# Mutating an antibody Fv against a stress responsive alpha/beta barrel protein

The starting design was an antibody Fv that sat on a mostly helical face of its target, a stress responsive alpha/beta barrel protein from Sphingobacteriaceae (possibly one domain of it). All structures and binding effects described here were computed, not measured.

Target: MNKELLHSVLFWLDPALPAEEVENFKGFFEELEKIPTVKKLQFGRAASTGERAVVDNSFTYSMVATFASLEDHDSYQEDDLHHRAIEKYSKYWTKVVVHDMLVI

Starting design: VH: QVQLQQSGPGLVKPSQTLSLTCGISGDSISTRNRKWNWLRQSPSRGLEWLGRTYYTSNWKNDYAVSMKSRITINPDTSRNQFSLQLNSVTPEDTAVYYCARGEPGSIFSFLLPIGVWGRGTLVTVSS VL: QSVLTQPPSASGTPGQRVTISCSGSSSNISIVFVNWYQQVPGKPPKLLIYYRNERPSGVSDRFSGSKSGTSASLAISGLQSEDEADYYCEAYDFSKKQWVFGGGTKLTVL

H: and L: mark the binder's heavy and light chains, each numbered sequentially. Residues without a prefix belong to the target.

At the acidic end of the site, H:R32 formed a salt bridge with D74, and H:T56 lay against the same residue. CDR-H3 covered a more hydrophobic patch, with H:I107 on V96, H:F108 on I86 and W93, and H:F110 on H83 and I86. L:V32 and L:F33 rested on S90, L:F94 touched H83 and E87, and L:K97 paired with D80.

Each variant was built on and compared with the template, meaning the best design up to that point.

## CDR-L2 near W93

The first mutation was L:Y51V, at a tyrosine with no steady target contact. The variant was expected to bind about as well as the starting design, which remained the template. Valine made no lasting contact either, so there was apparently little to lose in this pose.

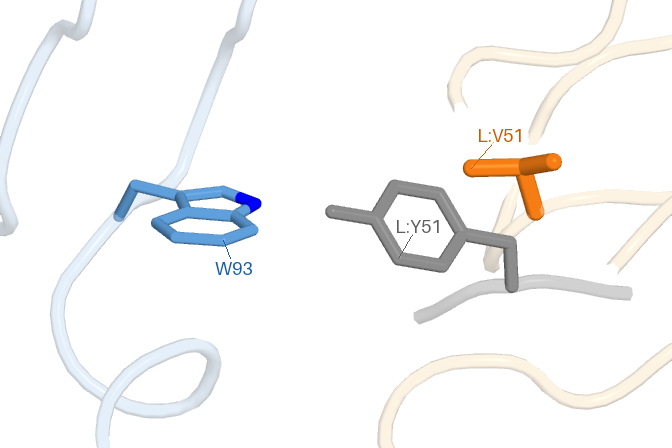
L:Y51V near target W93, with the old side chain in gray, the new one in orange and the target in blue. These views use one predicted model apiece and draw its polar contacts as dashes; the text counts only contacts that most of the models share.

L:Y51W put a larger ring at the same unengaged position. Predicted binding again stayed level, and the template was kept. Even tryptophan found no stable hold on the target.

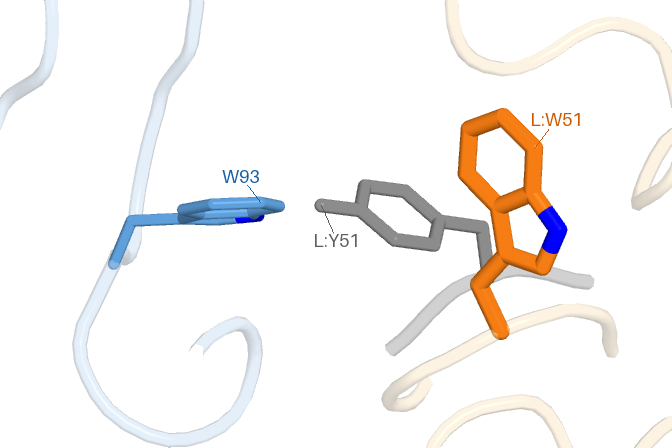
L:Y51W near target W93.

## The heavy chain along the helical face

H:K35R in CDR-H1 came together with H:T56S in CDR-H2. The lysine had no regular partner, while the threonine touched D74. This variant was expected to be a stronger binder and became the template. H:R35 formed a salt bridge with E78, and H:S56 hydrogen-bonded to that glutamate. Arginine's broad, charged tip suits a carboxylate, so engaging E78 probably helped, though neither mutation was tested alone.

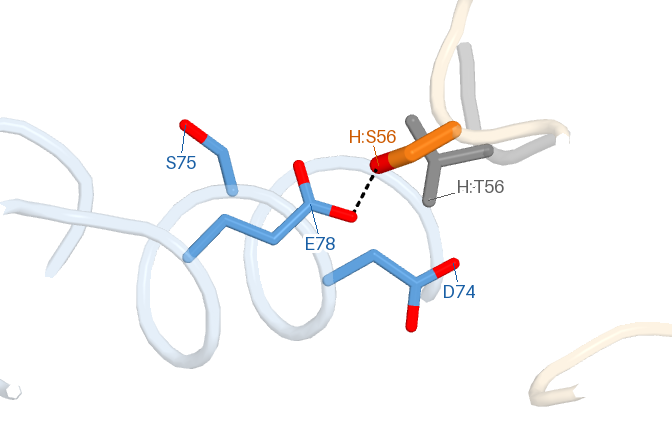
H:T56S with target D74, S75 and E78, the old binder laid onto the new pose.

Next, H:F110D was paired with L:Y51M. The phenylalanine covered H83 and I86, and in this template L:Y51 hydrogen-bonded to W93. The prediction was for a weaker binder, so both were dropped. H:D110 hydrogen-bonded to H83 but left I86, methionine made no steady contact, and L:R52 lost its bond to the S90 backbone. Putting a charge where a ring had covered a hydrophobic side chain was likely costly, but the light-chain losses could also have mattered.

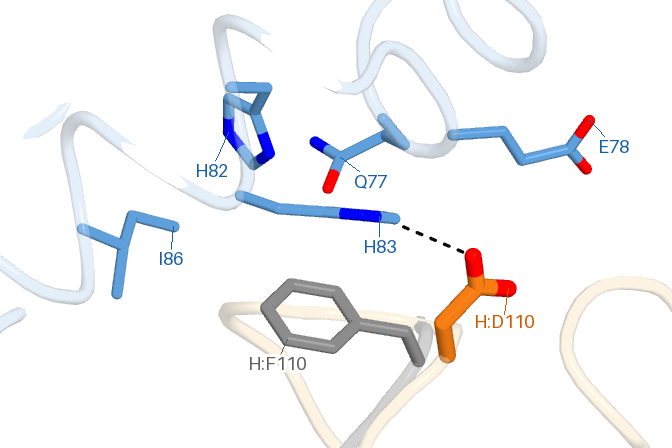
H:F110D with target Q77, E78, H82, H83 and I86.

## The rim around S90 and W93

L:R52K replaced an arginine that hydrogen-bonded to the backbone of S90 and W93. A stronger binder was expected, and the lysine was carried forward. It kept those backbone bonds, as a positive group facing carbonyl oxygens can. Across the interface, H:Y54 settled against E78, while H:S56 lost its hydrogen bond and H:K60 its salt bridge to that residue. Lysine may have fitted the rim more easily, but the contacts did not clearly explain the gain.

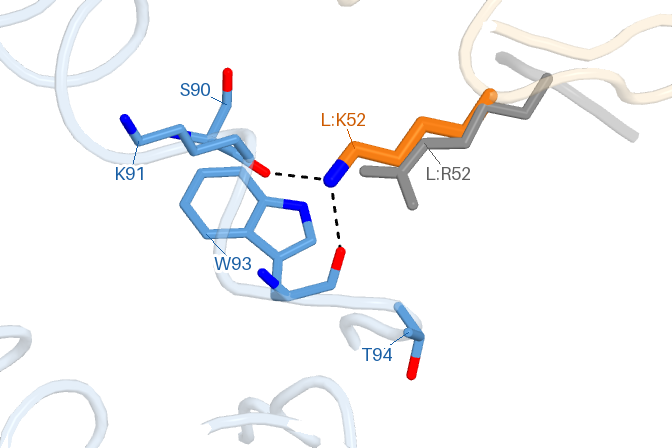
L:R52K with target S90, K91, W93 and T94.

## CDR-H2 at E71 and the flanking loops

H:S57T and L:Y51K changed a serine lying against E71 and the tyrosine bonded to W93. This variant was expected to be a much weaker binder and was discarded. It could not be placed reliably on the target, leaving no new contacts to interpret and no way to divide the blame.

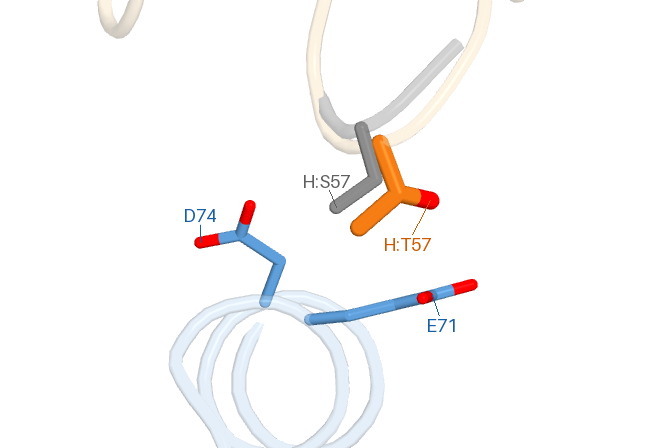
H:S57T with target E71 and D74, the variant laid onto the earlier design's pose.

H:N33G removed a CDR-H1 side chain that had no steady target contact. Expected binding was essentially unchanged, and the template stayed. Glycine also made no contact, consistent with a position outside the interface.

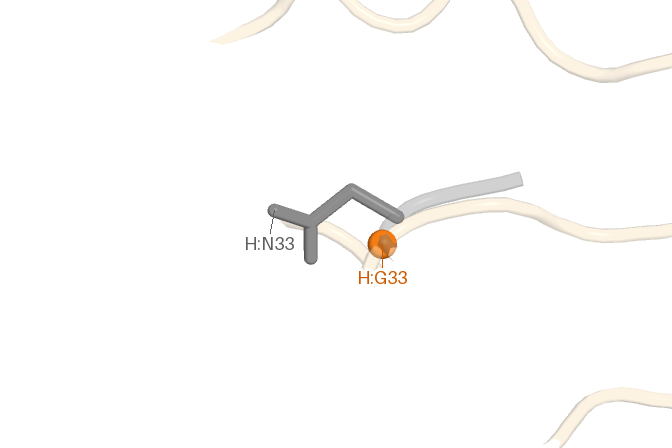
H:N33G, with no target residue close enough to be drawn.

H:S57V was then combined with L:F33Q. The serine touched E71, and the phenylalanine lay across I86 and S90. The pair was predicted to make a far weaker binder and was not kept. Valine touched E71 and S75, but glutamine lost the ring's contacts, and neighbouring L:V32 came away from S90 and K91. Loss of this CDR-L1 packing was a plausible cause, although valine may have contributed.

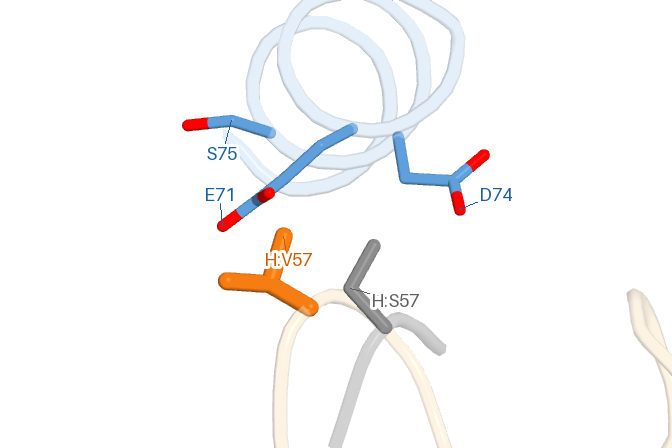
H:S57V with target E71, D74 and S75.

Another variant joined H:S57R to L:Y51V, again replacing the serine on E71 and the tyrosine bonded to W93. It was expected to be a weaker binder, so the template held. Arginine packed against E71, hydrogen-bonded to its backbone and to S75, and formed a salt bridge with D72. H:S56 and H:K60 regained E78 as H:Y54 left it, while L:V51 made no contact.

The added polar contacts may not have repaid the cost of stripping water from those groups, or the W93 bond may have mattered more. L:Y51V had looked neutral earlier, but in a design that lacked that bond.

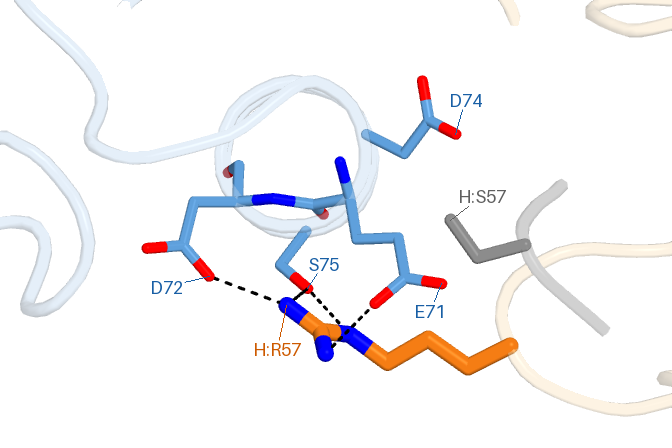
H:S57R with target E71, D72, D74 and S75.

## CDR-H2 over E78 and D74

H:Y54F removed the hydroxyl from a tyrosine that both packed against and hydrogen-bonded to E78. It came with H:L112A, at a CDR-H3 position without steady target contact. Together they were expected to give a stronger binder, and this became the template. Phenylalanine still lay against E78, and alanine made no contact. The hydroxyl thus seemed dispensable, perhaps because H:R35 already satisfied the carboxylate, but the gain could equally have come from an indirect effect of alanine on CDR-H3.

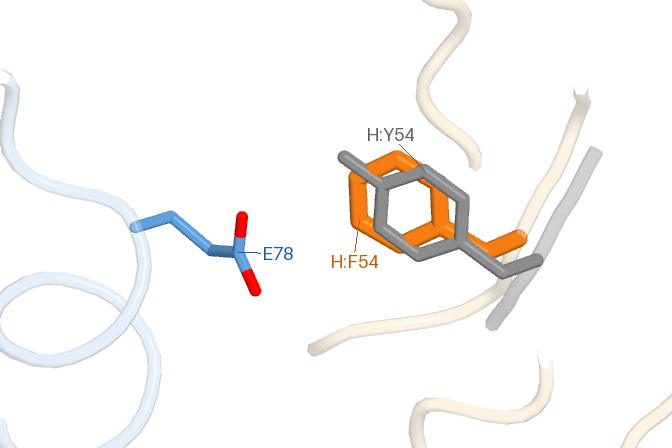
H:Y54F with target E78.

In this template H:S57 touched E71 and hydrogen-bonded to D74. H:S57P was tried with L:V32Q, at the valine resting on S90. The variant was expected to be neither a stronger nor a weaker binder and was set aside. Proline packed against E71 and D74, and glutamine touched K91 instead of S90. H:S56 bonded to and packed against E78 as H:F54 left it, so the exchanges may have roughly cancelled.

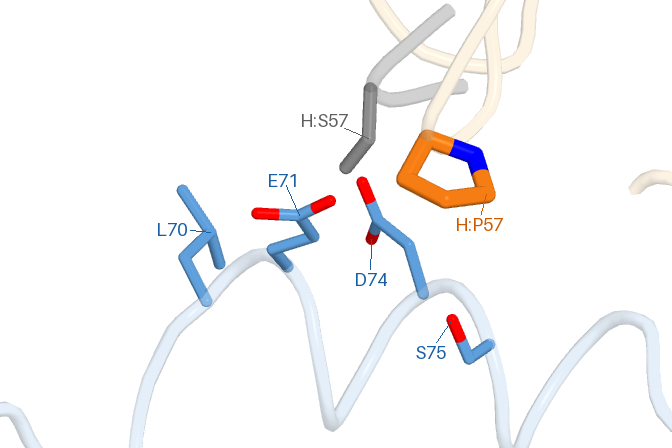
H:S57P with target L70, E71, D74 and S75, in the variant with L:V32Q.

The same H:S57P mutation was next paired with L:I29V, at a CDR-L1 isoleucine that had no regular target partner. Predicted binding matched that of the template, which was retained. Proline again lay on E71 and D74, H:S56 touched E78, and the shortened light-chain residue stayed out of contact.

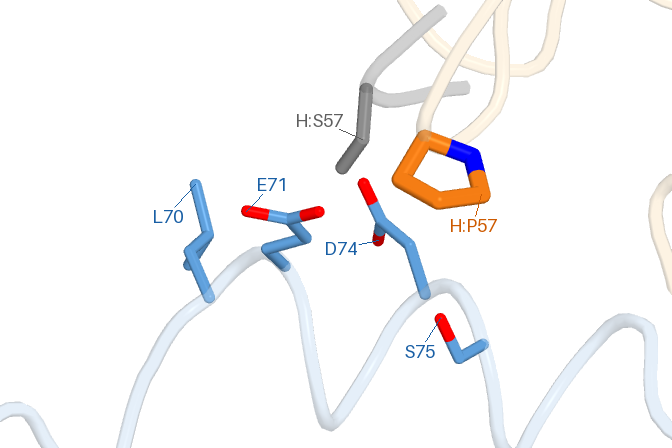
H:S57P with target L70, E71, D74 and S75, in the variant with L:I29V.

H:S57P also appeared with H:E103H, which replaced a CDR-H3 glutamate lacking steady target contact. No real change in binding was expected, and neither mutation was adopted. Proline sat as before, and H:S56 both bonded to and packed against E78. Histidine found no partner, suggesting that the charge there mattered little.

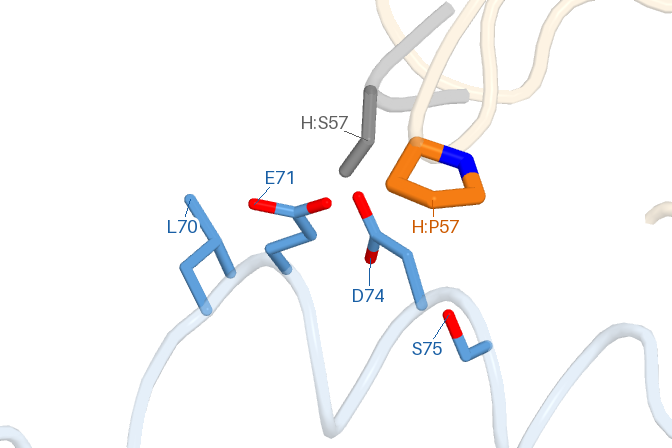
H:S57P with target L70, E71, D74 and S75, in the variant with H:E103H.

H:S57P alone tested the serine's contacts with E71 and D74 directly. It was expected to be an equally good binder, and serine was kept. Proline traded the hydrogen bond for packing on D74, while H:S56 leaned against E78. The bond therefore appeared replaceable, and the three mutations paired with proline were probably close to neutral themselves.

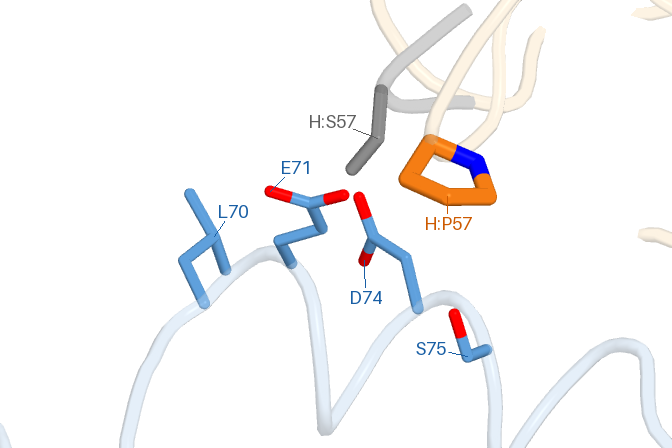
H:S57P alone, with target L70, E71, D74 and S75.

## CDR-H1 and the base of CDR-H3

H:I29V and H:G115D altered two residues with no steady target contact. A much weaker binder was expected, and the variant was rejected. Neither new side chain engaged the target, and the only gain was a backbone hydrogen bond from H:S57 to D74, so the contacts did not explain the drop. Aspartate might have strained the base of CDR-H3, or valine might have loosened the support under CDR-H1.

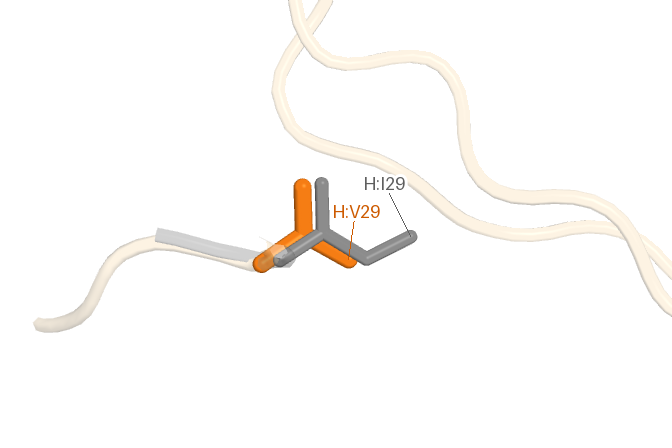
H:I29V, with no target residue close enough to be drawn.

## What the target wants from a binder

The best design carried H:K35R, H:Y54F, H:T56S, H:L112A and L:R52K. It was expected to be a far stronger binder than the starting design, and its interface was modelled with confidence.

Final design: VH: QVQLQQSGPGLVKPSQTLSLTCGISGDSISTRNRRWNWLRQSPSRGLEWLGRTFYSSNWKNDYAVSMKSRITINPDTSRNQFSLQLNSVTPEDTAVYYCARGEPGSIFSFLAPIGVWGRGTLVTVSS VL: QSVLTQPPSASGTPGQRVTISCSGSSSNISIVFVNWYQQVPGKPPKLLIYYKNERPSGVSDRFSGSKSGTSASLAISGLQSEDEADYYCEAYDFSKKQWVFGGGTKLTVL

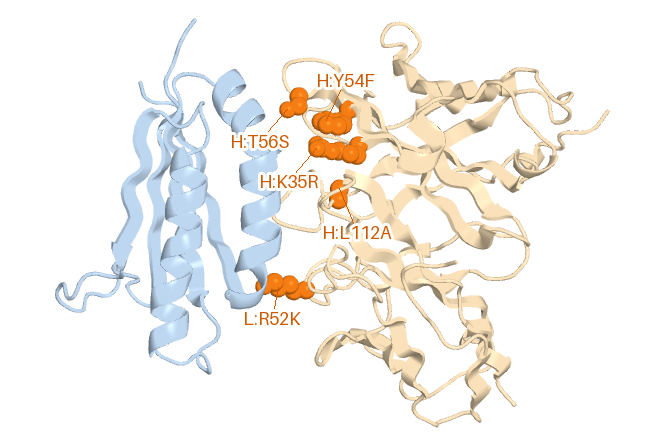
The final complex, with the target in pale blue, the binder in pale orange and side chains that differ from the start as orange spheres.

The predictions favored positive side chains facing the target's acids: H:R32 at D74, H:R35 at E78 and L:K97 at D80. Beside them, the aromatic H:F54 lay on E78, and serine or proline suited H:57 against E71 and D74.

The middle of the site took hydrophobic side chains, with H:F108, H:F110, L:F33 and L:F94 spread over H82, H83, I86, E87, S90 and W93, and H:I107 on V96. Several of these contacts, like those of H:R32 and L:K97, were never tested by mutation. At the rim, lysine was favored over arginine at L:52 for bonding to the S90 and W93 backbone, alongside L:Y51 bonded to W93.

The predictions argued against polar replacements for H:F110 or L:F33, threonine, valine or arginine at H:57, and removing L:Y51 once it engaged W93, although all that evidence came from paired mutations. Extra contacts did not guarantee stronger predicted binding, and residues away from the target, such as H:I29 and H:G115, could not be assumed free to change.